Client: The target is a DUF4833 domain-containing protein from Thraustochytriaceae.

Target sequence: MPTKDRFAGAMPAGATSEELQSTFCGKNVLFYIERSNNSNAVIYEANVGADGKLVTEEPVKVYWILYARKPIVEEGLTMIERNTAYGSKTSPLPAKGEGHFEIALSALPEKKIHVYQDEAGELHATTEIEGSEKELLHVFVENTSFMGIPKVKHIDIKGRSPDGNLSVERKMA

Starting nanobody, numbered sequentially along the chain: QVQLVESGGGLVQAGGSLRLSCAASGFTLSDYIAAWYRQAPGKEREWVAAISDFGDVTKYADSVKGRFTISRDNAKNTVYLQMNSLKPEDTAVYYCYVTNGDEYWGQGTQVTVSA

Predicted structure:
């Protein structure tokens, strides 16, 4: 189920923007994690079953697209990657109705992400960004050095408000 | 050329401490999840500890919780394993491991804990 380009005007000016666009085509990508020195990305894709609904036991598929490789390949997460960083714990949200889930990233368990499919069939991943709930698009992890001296580590969480404006929340590490 | 070199292993009495280091060259270690594994003779390699590439998350195997601490020093491009209250069952070759979708292993350093 292709949605409108969720990332229109929102793709980072990072090293893999064109590759991200081409590899996202035809997929229900909700958001992704990118790191400063590595073009590989961790993809969070809505897992829609044959009935057109989110799969209850695994509503979000998480995997690598290894843009640093030629050709580009997809690979699953290792156990360490799942448990320390990119894996997600999923809980149903019965108070919000069937088909609503909360996920929490292993590396940011306090940052709850609401994943659901709305009445029109559109897929959403939302989280609080700068004080209000927004569509989560991108998590950027800055770990690079400048002239051999590491930069201050931080995480930029980028989202889109309902009116279409982009916001970035920076979490210092 | 990605290269991981472990150091700091050796012979220590039970109850003692060691600090292992894993120095990376050819890449920026802070962009990788780092972990330590160990392998005792005749046994499978087992996971010991991991530190995420973002969000100060550390995880430990139950057998080492409260005794071992994983940390990293980005300025030195190095990951550490502080091992306290060592027991003879901690005797093993300890391996550094990193991943960002691509996986790399060190060659290992021997830790021997005498009774």
């Amino acid at each position: 189920m292709p949605t409108k380009d969720r990332f229109a005007g929102a793709m980072p000016a990072g090293a893999t923007s064109e590759e991200l666009q081409s590899t996202f085509c035809g997929k229900n990508v909700l958001f992704y994690i990118e790191r400063s020195n590595n073009s590989n990305a961790v993809i969070y894709e809505a897992n829609v079953g044959a009935d057109g609904k989110l799969v209850t036991e695994e509503p979000v598929k998480v995997y690598w697209i290894l843009y640093a490789r030629k050709p580009i390949v997809e690979e699953g997460l290792t156990m360490i990657e799942r448990n320390t960083a990119y894996g997600s714990k999923t809980s149903p949200l019965p108070a919000k109705g069937e088909g609503h889930f909360e996920i929490a990233l292993s590396a940011l368990p306090e940052k709850k992400i609401h994943v659901y499919q709305d009445e029109a069939g559109e897929l959403h991943a939302t989280t609080e960004i700068e004080g209000s709930e927004k569509e989560l698009l991108h998590v950027f992890v800055e770990n690079t050095s400048f002239m051999g001296i590491p930069k201050v580590k931080h995480i930029d969480i980028k989202g889109r408000s309902p009116d279409g404006n982009l916001s970035v929340e920076r979490k210092m590490a | 050329q990605v290269q991981l070199v472990e150091s700091g292993g050796g012979l220590v009495q039970a109850g003692g401490s060691l600090r292992l280091s894993c120095a990376a060259s050819g890449f920026t270690l802070s962009d990788y999840i780092a972990a330590w594994y160990r392998q005792a003779p005749g046994k499978e390699r087992e996971w010991v500890a991991a530190i995420s590439d973002f969000g100060d998350v550390t995880k430990y195997a139950d057998s080492v919780k409260g005794r071992f601490t994983i940390s990293r020093d980005n300025a030195k491009n190095t990951v550490y394993l502080q091992m306290n209250s060592l027991k003879p069952e901690d005797t093993a070759v300890y391996y550094c491991y990193v991943t960002n979708g691509d996986e790399y292993w060190g060659q290992g350093t021997q830790v021997t804990v005498s009774a």

Consultant: Every structure and binding effect here is a model's prediction, not an experimental finding.

Client: The first step combines D31Y and I33W in CDR1 with D53M in CDR2. What happens?

Consultant: It ranks far lower, so the starting design remains the incumbent. Originally, binder Asp31 hydrogen-bonds to target Asn37, binder Ile33 lies against target Glu81, Ala85 and Tyr86, and binder Asp53 forms a salt bridge with target Arg35 and hydrogen bonds with Tyr86 and Asn143. The variant has no reliable pose, and no single mutation can be blamed.

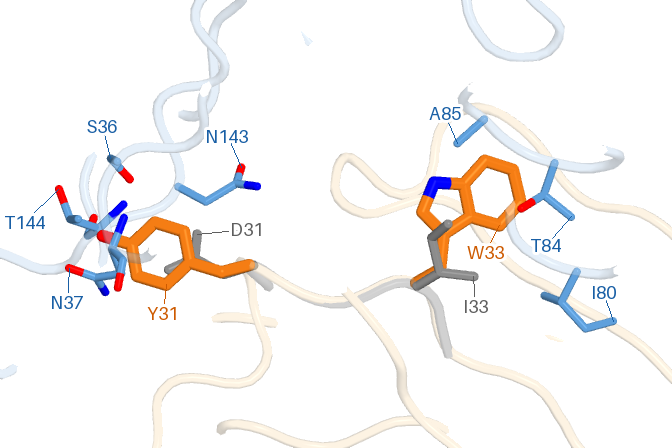
I33W and D31Y overlaid on the earlier pose near target Asn37, Ile80 and Ala85, with old side chains gray, new ones orange and target residues blue. These views use one predicted model apiece and draw its polar contacts as dashes; the text goes by what most predictions agree on, which may be fewer bonds.

Client: What about I33F alone?

Consultant: It is predicted to be very harmful and is dropped. With phenylalanine, no dependable pose emerges. The space beside target Glu81, Ala85 and Tyr86 is probably too tight for an aromatic ring.

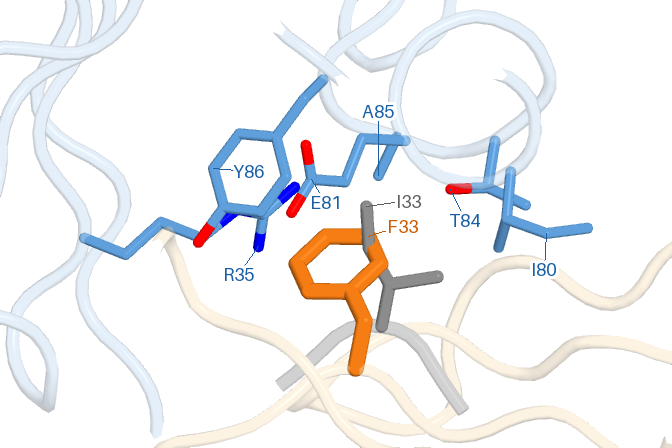
I33F with target Glu81, Ala85 and Tyr86.

Client: And S52F, D53H and D56L, all in CDR2?

Consultant: The calculation strongly disfavors them, and the incumbent stays. Binder Ser52 rests on target Thr84 and Ala85, while Asp56 has no stable partner. Adding bulk and removing the acid that pairs with target Arg35 could each matter, but the placement is too uncertain to say.

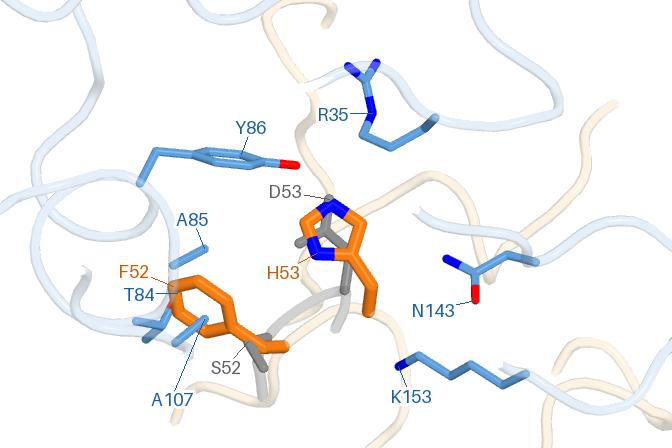
D53H and S52F overlaid on the earlier pose near target Arg35, Thr84 and Tyr86.

Client: How does G101N in CDR3 fare?

Consultant: It is predicted to weaken binding greatly and is set aside. Binder Gly101 hydrogen-bonds through its backbone to target Glu81, whereas the asparagine variant cannot be placed reliably. The loop may need glycine's small size or backbone freedom.

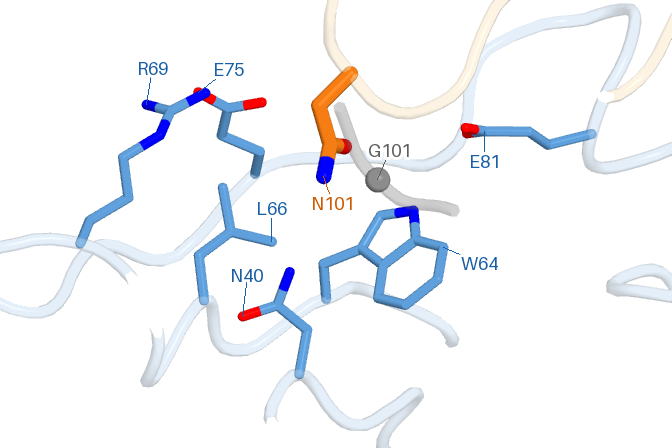
G101N with target Trp64, Arg69 and Glu81.

Client: Next come D56E and V57I in CDR2, with T99S in CDR3.

Consultant: That set ranks lower and is not kept. Binder Glu56 gains a salt bridge to target Arg35, Ile57 trades valine's contact with target Ala107 for Thr84 and Ser106, and Ser99 preserves threonine's hydrogen bond to target Glu81. However, the pose shifts, and binder Ser30 loses its backbone hydrogen bond to target Asn143. A new salt bridge does not guarantee a better design.

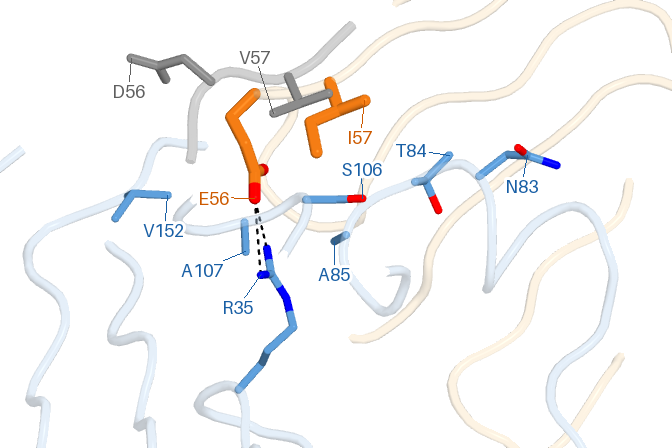
V57I and D56E with target Arg35, Thr84, Ser106 and Val152.

Client: What does D56Q do by itself?

Consultant: It is computed to be very unfavorable, so aspartate stays. The variant lacks a credible pose, which the contacts don't explain, since binder Asp56 has no consistent partner in this design.

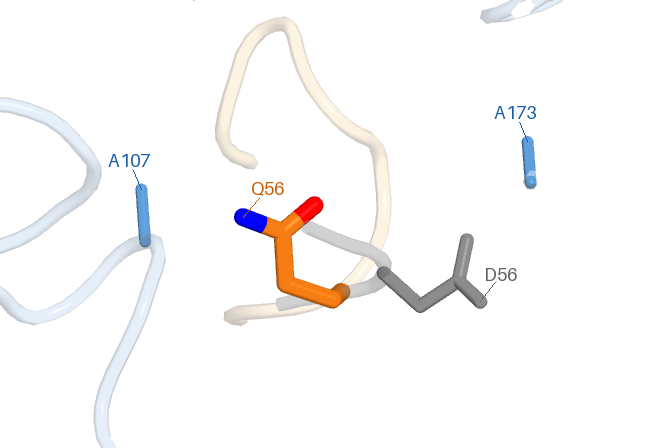
D56Q with target Ala107 and Ala173.

Client: How about G55L in CDR2, with N100V and D102N in CDR3?

Consultant: These are predicted to strengthen binding, and the variant becomes the incumbent. Binder Gly55 only grazes the target, whereas leucine settles against target Val141, Lys153, His154, Ile155 and Ala173, with a backbone hydrogen bond to Asn143. Binder Val100 exchanges asparagine's hydrogen bonds to target Asn38 and Asn40 for contact with Trp64 and a backbone hydrogen bond to Glu81. Binder Asn102 gives up aspartate's links to target Arg69 and Asn40. Added nonpolar burial plausibly outweighs the polar losses, though the credit cannot be divided.

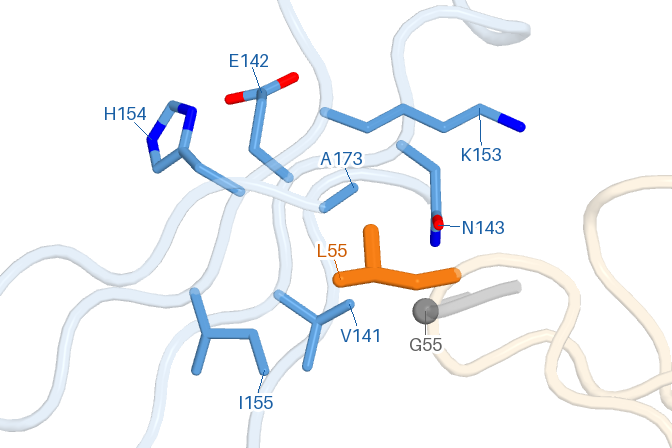
G55L, with the old binder overlaid on the new pose, near target Val141, Lys153 and Ile155.

Client: On that background, what does I33T do?

Consultant: It ranks higher and is carried forward. Binder Ile33 leans on target Glu81, while the smaller threonine only brushes Ile80, Glu81 and Thr84. Elsewhere, binder Phe54 gains target Ala85 and Asp31 gains a backbone hydrogen bond to target Arg35, although Lys59 loses its bond to target Ser106. Less bulk may let the loops seat better, which fits the phenylalanine result.

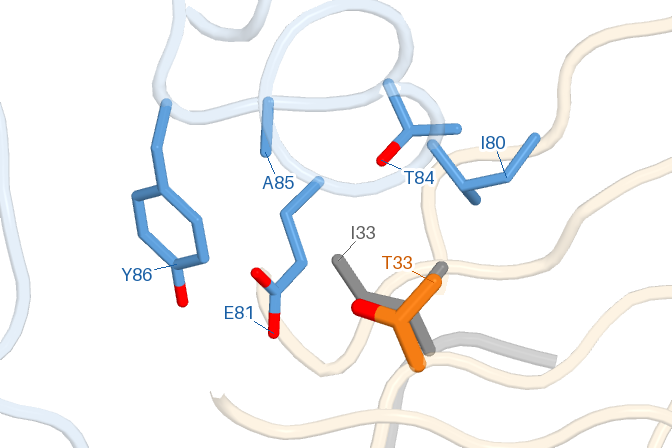
I33T with target Ile80, Glu81 and Thr84.

Client: And D31N, L55Q and G101S together?

Consultant: They are predicted to be very harmful, leaving the incumbent unchanged. No trustworthy pose remains. Binder Asp31 and Gly101 bond through the backbone to target Arg35 and Glu81, respectively, and glutamine replaces a leucine lying on nonpolar target Val141 and Ile155. That polarity mismatch is one suspect, and losing the glycine is another.

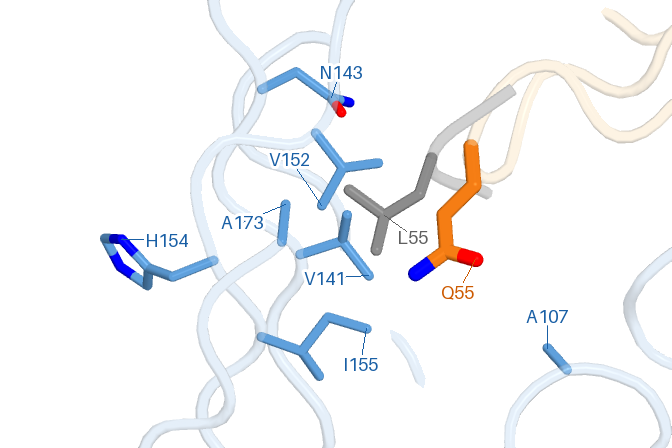
L55Q with target Val141, Asn143 and Ile155.

Client: What about D56K?

Consultant: It ranks far lower and is discarded. In the incumbent, binder Asp56 now forms a salt bridge with target Lys153. Lysine loses it and merely skims target Asn143, Pro150 and Val152, while binder Asp53 loses its backbone bond to Asn143. Like charges probably repel, and the glutamine result also suggests that negative charge matters here.

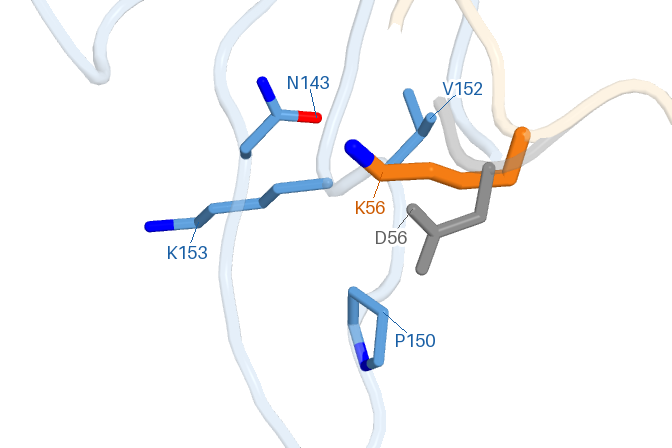
D56K with target Asn143, Val152 and Lys153.

Client: How do D31K, F54Y and L55I compare?

Consultant: They are strongly disfavored by the calculation, and none is kept. Binder Phe54 occupies a largely nonpolar pocket of target Ile33, Ala85, Tyr86, Ala107, Leu108, Val141 and Ile155. Tyrosine might bury a hydroxyl there, isoleucine reshapes the neighboring contact, and binder Lys31 could repel target Arg35. Without a reliable pose, these remain guesses.

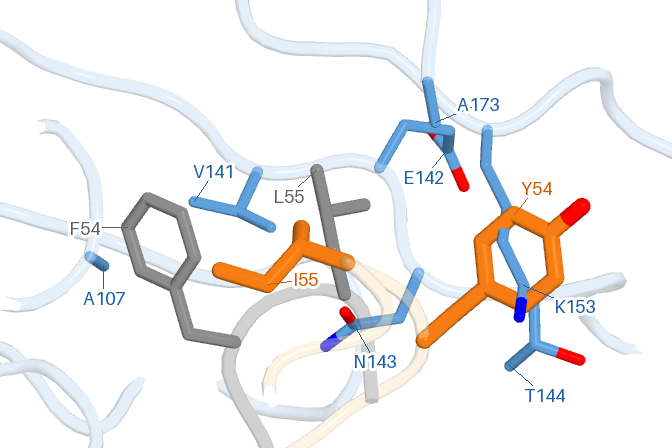
F54Y and L55I overlaid on the earlier pose near target Ala107, Val141 and Asn143.

Client: And F54L on its own?

Consultant: Binding is predicted to weaken sharply, so phenylalanine stays. Leucine still touches target Ala85, Tyr86, Ala107 and Val141 but no longer reaches Ile33, Leu108 or Ile155. Binder Leu55 also loses its hold on target Val141 and Asn143. Hydrophobicity alone seems insufficient without the ring's size and shape.

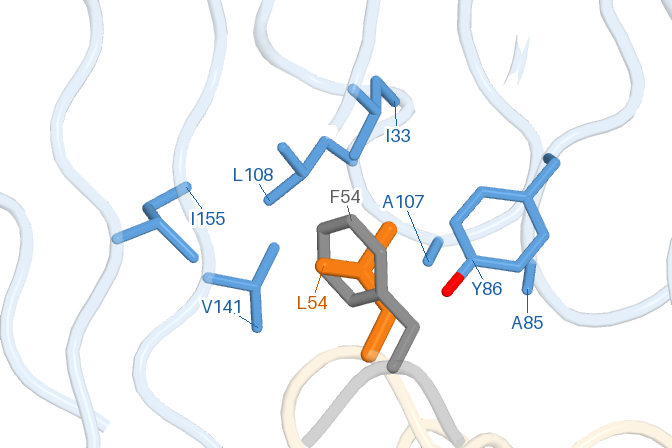
F54L with target Ile33, Tyr86, Leu108 and Ile155.

Client: What does V57I do alone?

Consultant: It is computed to be favorable and joins the incumbent. Here binder Val57 hardly reaches target Thr84, while the longer isoleucine rests on Ala107, probably covering the pocket's rim. Its earlier appearance in a lower-ranked set involved other mutations and a different pose.

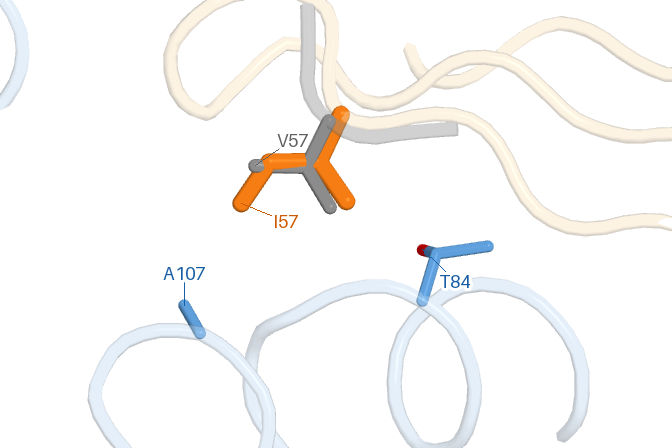
V57I with target Thr84 and Ala107.

Client: What about Y97H in CDR3?

Consultant: The prediction is that it is harmful, and tyrosine is retained. Binder Tyr97 lies against target Ile80, a contact that the smaller, more polar histidine cannot sustain. Binder Thr99 and Gly101 also lose contacts with target Glu81, so tyrosine may help position the loop.

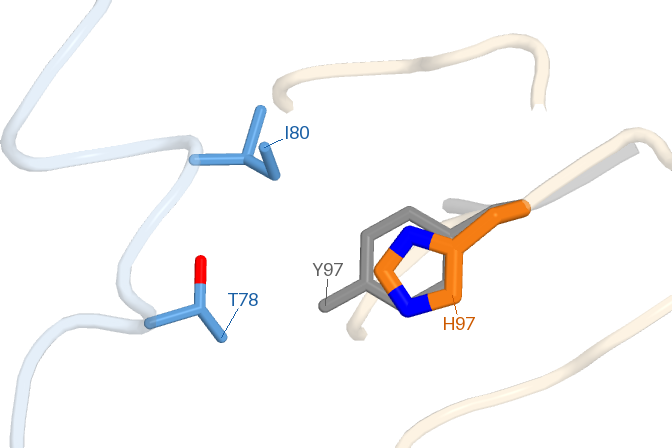
Y97H with target Thr78 and Ile80.

Client: How do S30P, T33K and D53T fare?

Consultant: They rank far lower and are rejected, with no convincing pose. Proline constrains the backbone where binder Ser30 bonds to target Asn37, lysine adds length at the apparently cramped binder position 33, and threonine cannot replace Asp53's salt bridge to target Arg35. Any of these could be responsible.

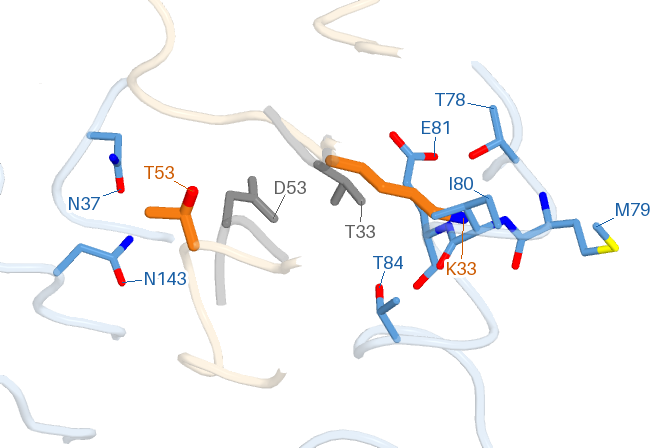
D53T and T33K overlaid on the earlier pose near target Ile80, Glu81 and Asn143.

Client: And A35M in CDR1, K59N and Y97I?

Consultant: The combination is computed to be very unfavorable, so the incumbent stands. Binder Ala35 sits at the edge of target Ile80, which Tyr97 covers, and Lys59 lies on target Thr84 while bonding to Asn83's backbone. The mutations may disturb the fit around Ile80 and shorten the reach to Asn83, but the pose is too uncertain to tell.

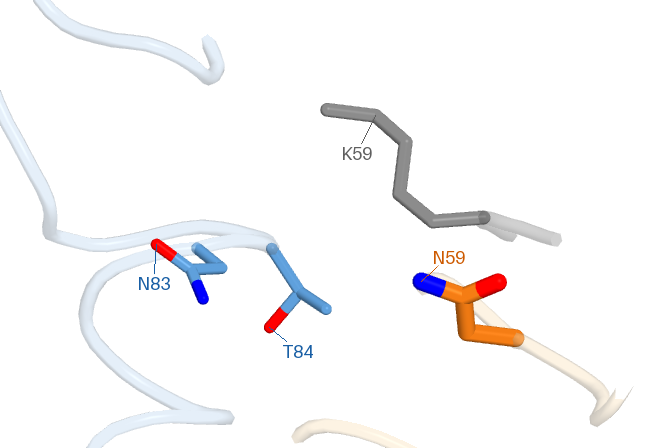
K59N with target Asn83 and Thr84.

Client: Which design is best overall?

Consultant: The one carrying I33T, G55L, V57I, N100V and D102N. It ranks far higher than the start, with a confidently predicted interface.

Final sequence: QVQLVESGGGLVQAGGSLRLSCAASGFTLSDYTAAWYRQAPGKEREWVAAISDFLDITKYADSVKGRFTISRDNAKNTVYLQMNSLKPEDTAVYYCYVTVGNEYWGQGTQVTVSA

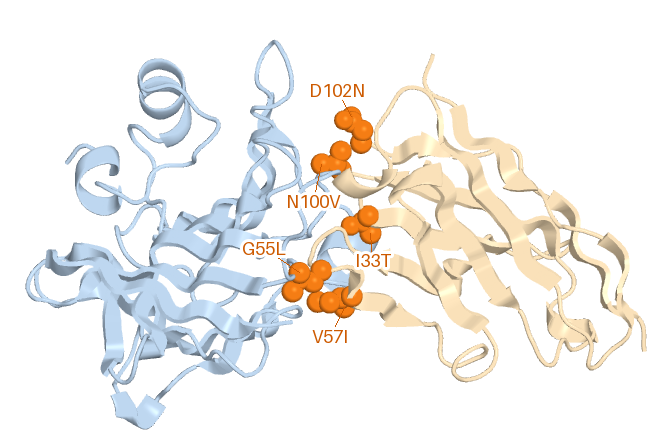
The whole final complex, with the target pale blue, the binder pale orange and side chains that differ from the start as orange spheres.

Client: What does this target want from a binder?

Consultant: The predictions favor a nonpolar CDR2 core: Phe54 filling the pocket around target Tyr86, Leu108 and Val141, Leu55 beside target Ile155, and Ile57 on target Ala107. They favor acids alongside it, with binder Asp56 facing target Lys153 and Asp53 facing target Arg35, although Asp53 is never varied alone.

The preferred design also covers target Ile80 with binder Tyr97 and framework Tyr37 and Trp47, sets Val100 on target Trp64, and hydrogen-bonds to target Glu81 through Thr99 and the backbone of Val100 and Gly101. A small residue such as threonine suits binder position 33.

In the binder, the predictions argue against bulk at 33, shrinking the aromatics at 54 and 97, removing the negative charge at 56, and replacing Gly101.